# An antibody Fv against a Bacillus helix-turn-helix regulator

The binder covered a lysine-rich, largely helical surface of a Bacillus helix-turn-helix transcriptional regulator. Every structure and outcome here is an in silico prediction, with binding judged from a model's scoring of the interface.

Target: MRFWLLKKRKHKEKTQDYIACKVKISRSMYAMIESGERNPSVLVAKNIARVLNFDWTLFLKSNVTIRVIFRVRISFLYCFPKTK

Starting design: VH: DVQLQESGPSLVKPSQTLSLTCSVTGDSITRYYWSWIRKFPGNRLEYMGYVDYDGRTYYNPSLKSRISITRDTSKNQYYLDLNSVTTEDTATYYCANSDDFYWGQGTLVTVSA VL: DIVLTQSPATLSVTPGNSVSLSCRASQSVDRLLHWYQQKSHESPRLLIKYAFMRASGIPSRFRGRGRGTRFRLSINSVETEDFGMYFCQQDYTKRETFGGGTKLEIK

The predicted pose of the binder on its target:
């Protein structure tokens, strides 16, 4: 549940479809990234951040759900689903 | 960690421009959204606006004709200018990071003759 | 603009008792509603972000809940350091707004 990402999109008044189109991913993939069910790849994260005008490293900070994907410390850049 | 510190005059005369500086340490101001918020006597809080990661601004419509927020990335500082102040602009002014909820300590600015 | 209405304006409580503070939004803010504590002459201290997520270092006696337009901050077993002002903030829109506050005071 990436509420900060929802905020960024709402502040830019963009739909999930719009972002998905601009980043060239499916709308359902973007929705899962926004809900926190999926982690974006570094490329996808950078593209989302460019479209919504924020530092892509926000995907790496303070997002509690990202830290549970792997037992290794480099897991923030994964495309796998997150779990609590 | 990120720290924000407001600085500027504590007393400003009516009709003049209130100018404040926020000095940021612990991170670059080019990474986040940086805001000004003020608290009036009587504990009412007002969101004034921000400068974003790319240097674009947003101003609260209630202040739009009077407010300017700028930044100097080489000094890692951002600024508030509020024009044509009145005694109703007397408040404690805070700089804040809108992404991680950091707040400065606040600075009281009194507008009086 | 989204108006945040906090109630009650003042809440008197004996330490050790529990309280619940209300914040109501004039239109949905989803979960983009945050709770702060502010003591006199201090900056606001973030307690709860995104309706339910405790900020770092905040004791578990502070709990937030709600979504949409109705939100609550609960403080179980109030301690003497908990007295002060509490306010909510929404950032669902660019024009962020704050509630008028609830003063928590010793009974």

VL lay mainly along the helix bearing Phe3, Trp4, Lys7, Lys10 and His11. VH reached Lys7 and Lys8, the loop from Asn53 to Asp55, and the helix carrying Thr57, Leu58 and Lys61. Binder residues are marked VH or VL, and unmarked residues belong to the target. Numbering is sequential along each chain.

## 1. VH S98Y and VL Y50Q

Together, VH S98Y and VL Y50Q ranked far worse than the start and were discarded. The backbone of VH Ser98 had hydrogen-bonded to Lys7, while VL Tyr50 rested against Phe3 and Trp4. The variant could not be placed reliably, leaving added bulk and lost aromatic packing as untested explanations.

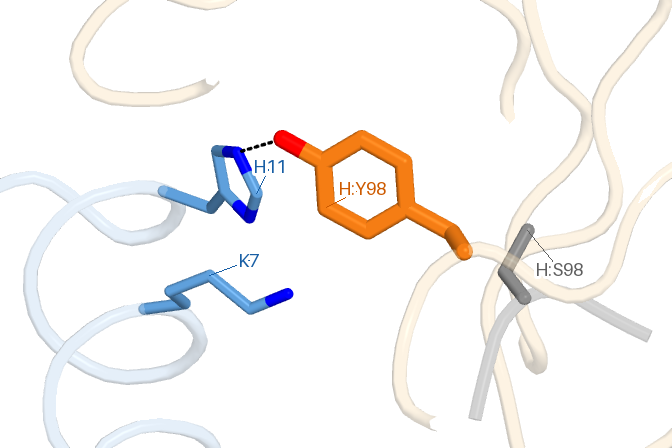
VH S98Y near Lys7 and His11, with the old side chain gray, the new one orange and target residues blue. In every panel, a dashed line is a polar contact in that particular model; the text counts only contacts that most of the models share.

## 2. VH D52S and VL D91W

Pairing VH D52S with VL D91W brought a large predicted loss, so the start remained the working design. VH Asp52 had hydrogen-bonded to Asn53, and VL Asp91 had formed a salt bridge with Lys7. No dependable pose emerged. Removing two acids opposite a basic surface may have contributed, as may tryptophan's size.

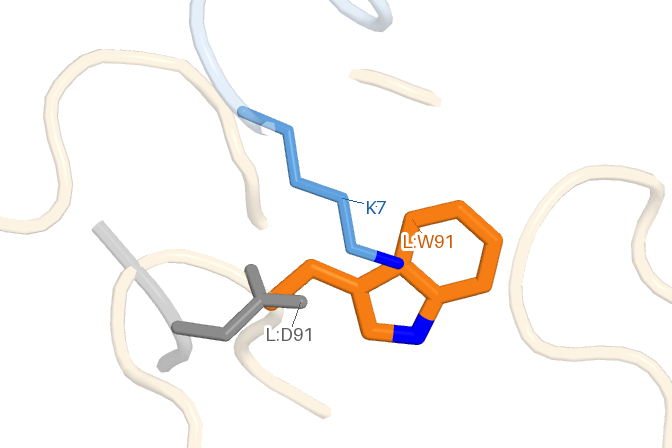
VL D91W beside Lys7.

## 3. VH Y53H

VH Y53H, in CDR-H2, was predicted to be helpful and entered the working design. Histidine lay against Asn53, Phe54 and Asp55, just as tyrosine had. The smaller ring may have fitted the loop more comfortably, but the contacts alone did not explain the gain.

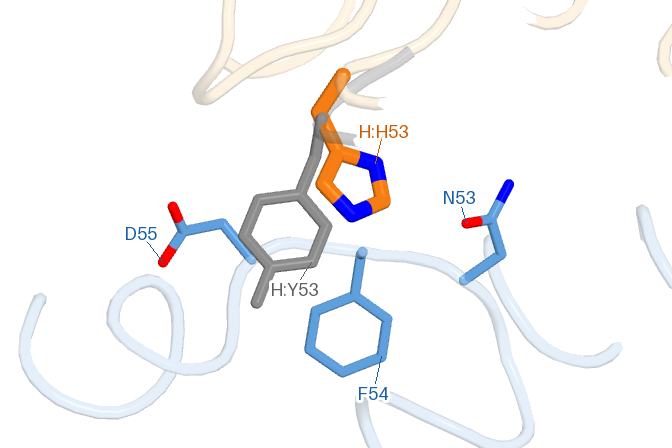
VH Y53H against Asn53, Phe54 and Asp55.

## 4. VL Y50F and VL Y92R

VL Y50F with VL Y92R ranked about level with the working design and was not kept. VL Phe50 still covered Phe3 and Trp4, suggesting that the hydroxyl was dispensable. VL Arg92 stayed against Lys10 but replaced a hydrogen bond with a nearby like charge, and VL Leu32 lost touch with Phe3.

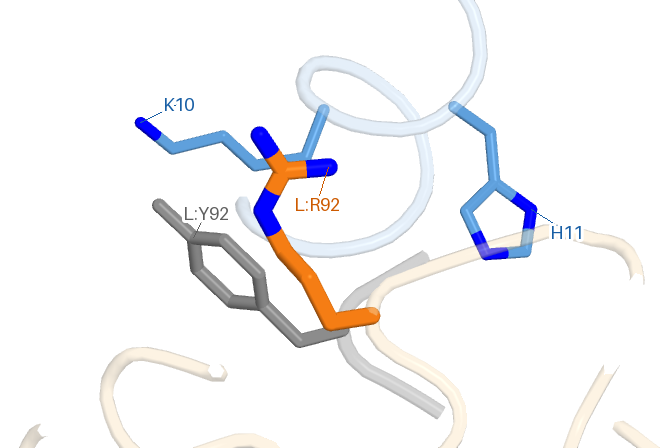
VL Y92R near Lys10 and His11.

## 5. VH D99E

VH D99E, in CDR-H3, was predicted to be harmless but offered no gain, so aspartate stayed. The longer acid preserved the salt bridge to Lys8 and added packing against Lys8 and Leu58. This may have been offset as VH Tyr32 stopped packing against Lys61 and VL Leu32 against Phe3.

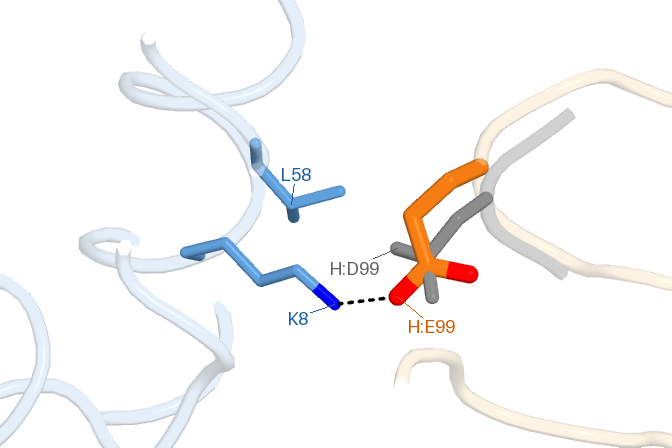
VH D99E with Lys8 and Leu58.

## 6. VL R31A and VL D91Q

The combination of VL R31A and VL D91Q ranked better and became the working design. VL Ala31 touched Phe3 as arginine had, without bringing positive charge toward a basic helix. VL Gln91 exchanged the Lys7 salt bridge for a hydrogen bond and kept the backbone bond to His11. VL Tyr50 also gained a hydrogen bond to Lys7. Neither substitution could be credited alone.

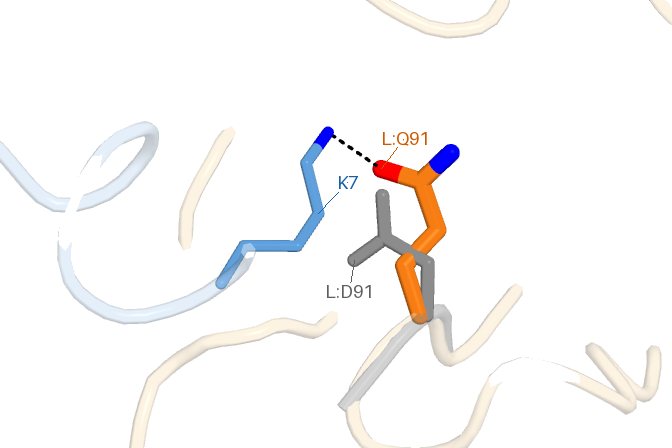
VL D91Q beside Lys7.

## 7. VH R56P

VH R56P was inferior by the score and was dropped. The arginine had hydrogen-bonded to Asn53, whereas proline made no lasting contact. VH Tyr33 and VH Asp52 also lost their bonds to Asn53, and VH His53 left Asp55. New links from VH Asp52 to Lys12 and VH Asp54 to Asn53 apparently did not compensate. Proline's rigid backbone may have disturbed CDR-H2.

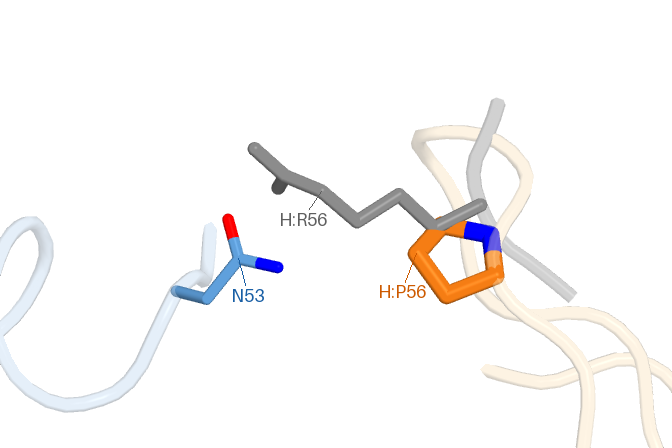
VH R56P near Asn53.

## 8. VH R31W and VL Y92D

VH R31W plus VL Y92D was predicted to be highly damaging and was set aside. VH Trp31 lay against Phe54 and Asp55 in place of arginine's hydrogen bond to Thr57, while VL Asp92 turned packing on Lys10 into a salt bridge. Despite some new contacts, hydrogen bonds vanished from VH Tyr32 to Lys61 and from VH Tyr33 and VH Asp52 to Asn53. An attractive new charge pair evidently did not guarantee a better interface.

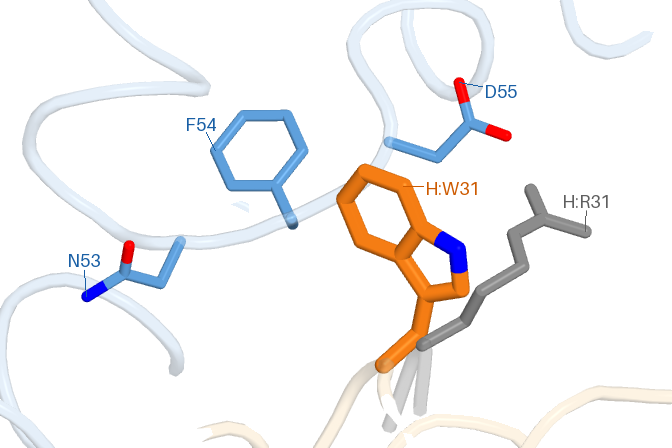
VH R31W near Asn53, Phe54 and Asp55, with the old binder laid onto the new pose.

## 9. VH H53S

With VH H53S came a predicted loss, and histidine was retained. The ring had spanned Asn53, Phe54 and Asp55, but serine only grazed Asn53. VH Arg31 lost its bond to Thr57, VH Tyr32 lost contacts with Leu58 and Lys61, and VH Arg56 approached the like-charged Lys12. Serine was probably too short to support this side of the interface.

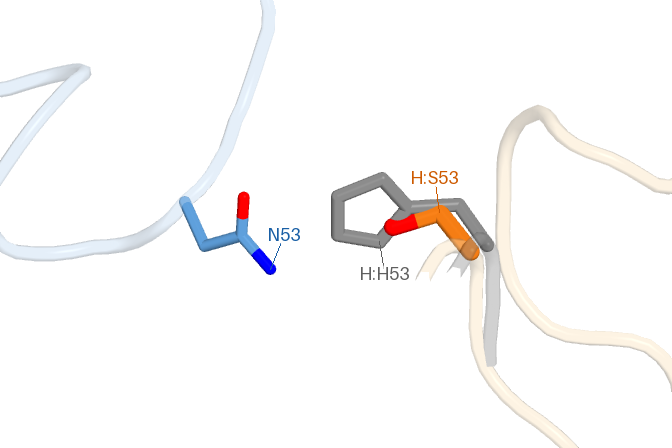
VH H53S near Asn53, with the old binder superimposed on the new pose.

## 10. VH S98E and VL Q91D

VH S98E and VL Q91D were jointly predicted to be advantageous and were carried forward. VH Glu98 kept the backbone bond to Lys7 and added packing and a salt bridge. The restored VL Asp91 bridged to the same lysine, while VL Tyr50 gave up its bond there. Two carboxylates around one positive charge plausibly explained the gain, though their shares were unresolved.

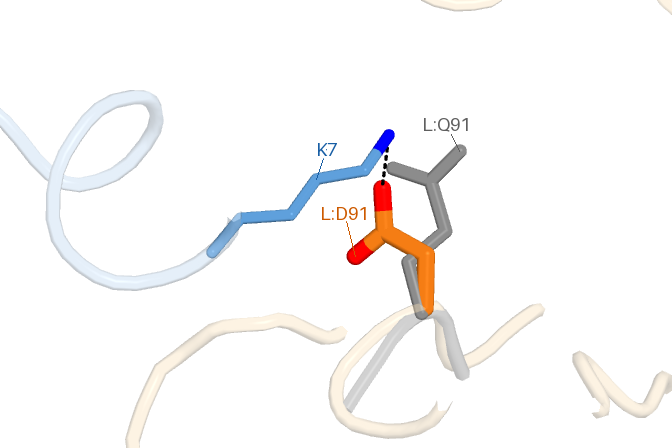
VL Q91D beside Lys7.

## 11. VH H53M and VH D99E

A design carrying VH H53M and VH D99E was superior by the score and took over as the working design. Flexible VH Met53 lay against Phe54 and Asp55, while VH Glu99 again bridged to Lys8 and reached Leu58. VH Arg31 gained a salt bridge to Asp55 and VH Tyr33 another bond to Asn53, although some packing on Lys7 and Lys61 was lost. The earlier neutrality of VH D99E pointed toward methionine, but that test had used a different background.

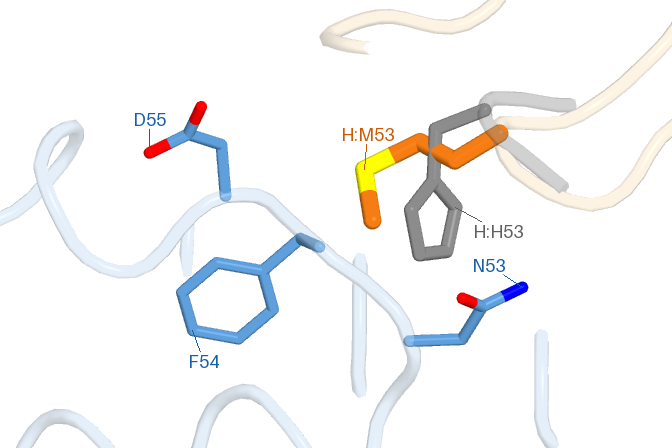
VH H53M by Asn53, Phe54 and Asp55, with the old binder laid onto the new pose.

## 12. VL L32N and VL K94Y

VL L32N combined with VL K94Y ranked much worse and was rejected. VL Leu32 had nestled against Phe3, Leu6 and Lys7, and VL Lys94 against His11. The variant had no trustworthy pose. Polar asparagine would be expected to suit that greasy patch poorly, but the tyrosine could also have been responsible.

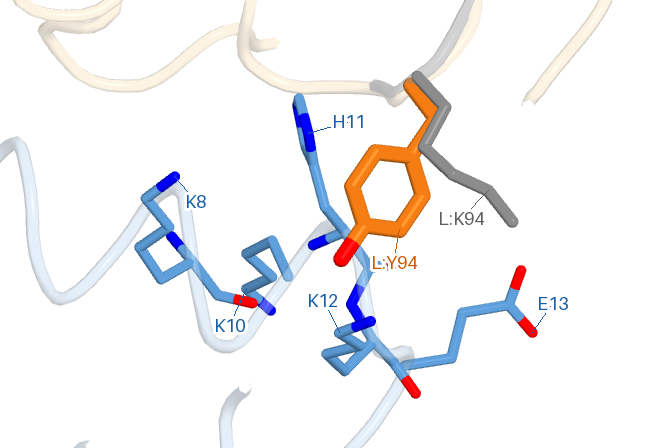
VL K94Y near Lys8, Lys10, His11, Lys12 and Glu13, with the variant laid onto the earlier pose.

## 13. VL L32G and VL F52V

For VL L32G with VL F52V the predicted loss was large, and the working design stood. Both original side chains had touched Phe3, and neither smaller replacement held any steady contact. VL Asp30 also left Leu6, and VL Thr93 lost its backbone bond to His11. Stripping away hydrophobic cover probably loosened VL along the helix.

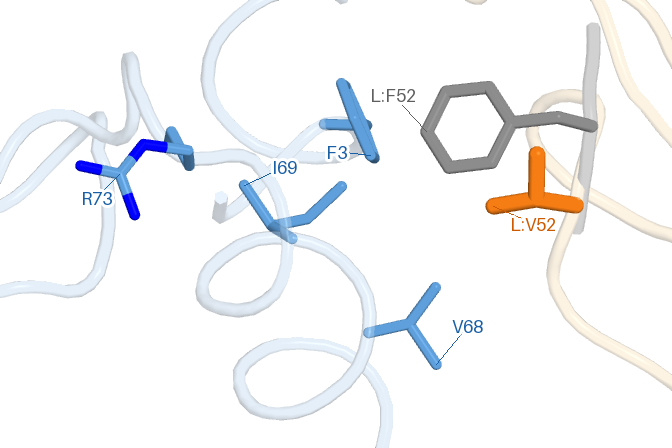
VL F52V with Phe3, Val68, Ile69 and Arg73.

## 14. VH R31P and VH D100N

VH R31P and VH D100N were predicted to be tolerated, without improvement, and were not adopted. VH Pro31 leaned on Asp55, giving up arginine's salt bridge there and its bond to Thr57. VH Asn100 lost the Lys61 salt bridge. These polar links may have been worth little, as is common when water competes for charged groups.

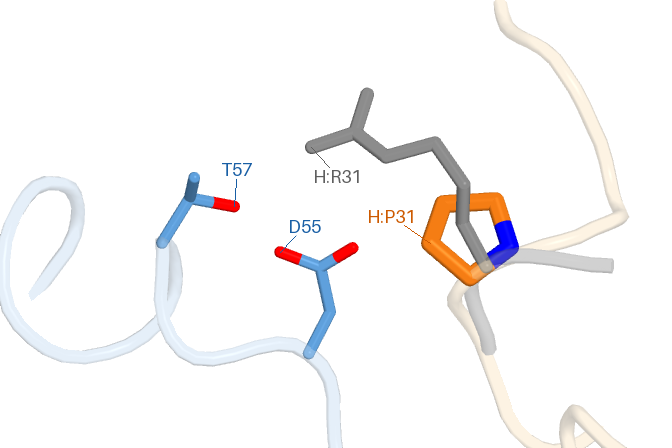
VH R31P near Asp55 and Thr57.

## 15. VH E99R and VL Y92F

Introducing VH E99R and VL Y92F made the design far inferior by the score, and both were discarded. VH Arg99 lost the Lys8 salt bridge and merely brushed Leu58 and Lys61. VH Glu98 picked up Lys8, but VH Asp100 lost Lys61. VL Phe92 stayed against Lys10 without its hydrogen bond. Charge reversal among lysines seemed the likelier cause, though it was not isolated.

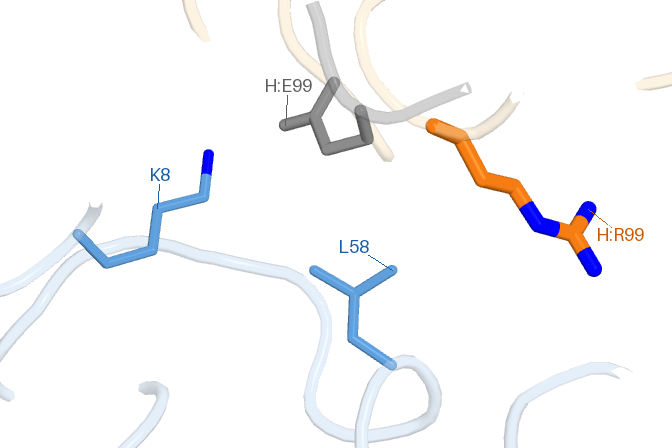
VH E99R near Lys8 and Leu58.

## The final design

The best design came from trial 11 and ranked far better than the start, with a confidently predicted interface. It carried VH Y53M, VH S98E, VH D99E and VL R31A.

Final design: VH: DVQLQESGPSLVKPSQTLSLTCSVTGDSITRYYWSWIRKFPGNRLEYMGYVDMDGRTYYNPSLKSRISITRDTSKNQYYLDLNSVTTEDTATYYCANEEDFYWGQGTLVTVSA VL: DIVLTQSPATLSVTPGNSVSLSCRASQSVDALLHWYQQKSHESPRLLIKYAFMRASGIPSRFRGRGRGTRFRLSINSVETEDFGMYFCQQDYTKRETFGGGTKLEIK

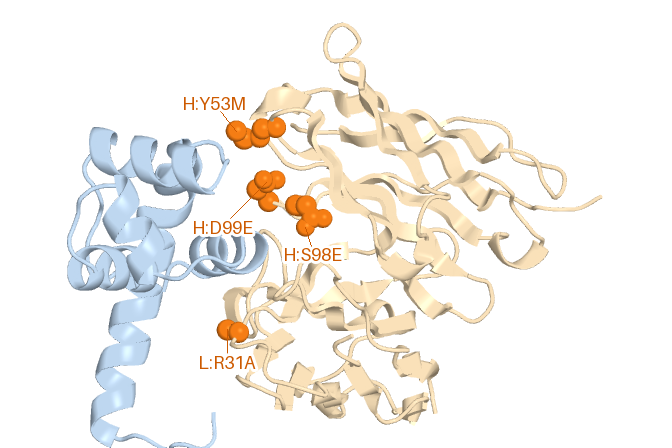
The final complex, with the target pale blue, the binder pale orange and side chains that differ from the start as orange spheres.

## What this target wants

The predictions favored acids facing the lysines: VH Glu98 and VL Asp91 at Lys7, and glutamate or aspartate at VH 99 for Lys8. They also favored hydrophobic cover over Phe3, Trp4 and Leu6 from VL Leu32, VL Phe52 and an aromatic ring at VL 50, with alanine sufficient at VL 31. The target loop preferred methionine or histidine at VH 53, with VH Tyr33 and VH Asp52 hydrogen-bonding to Asn53. The salt bridges to Asp55 and Lys61 appeared more negotiable.

The predictions argued against serine at VH 53 and proline at VH 56. With less certainty, since these came in pairs, they also disfavored arginine at VH 99, large aromatics at VH 31, VH 98 or VL 91, and small or polar replacements around Phe3.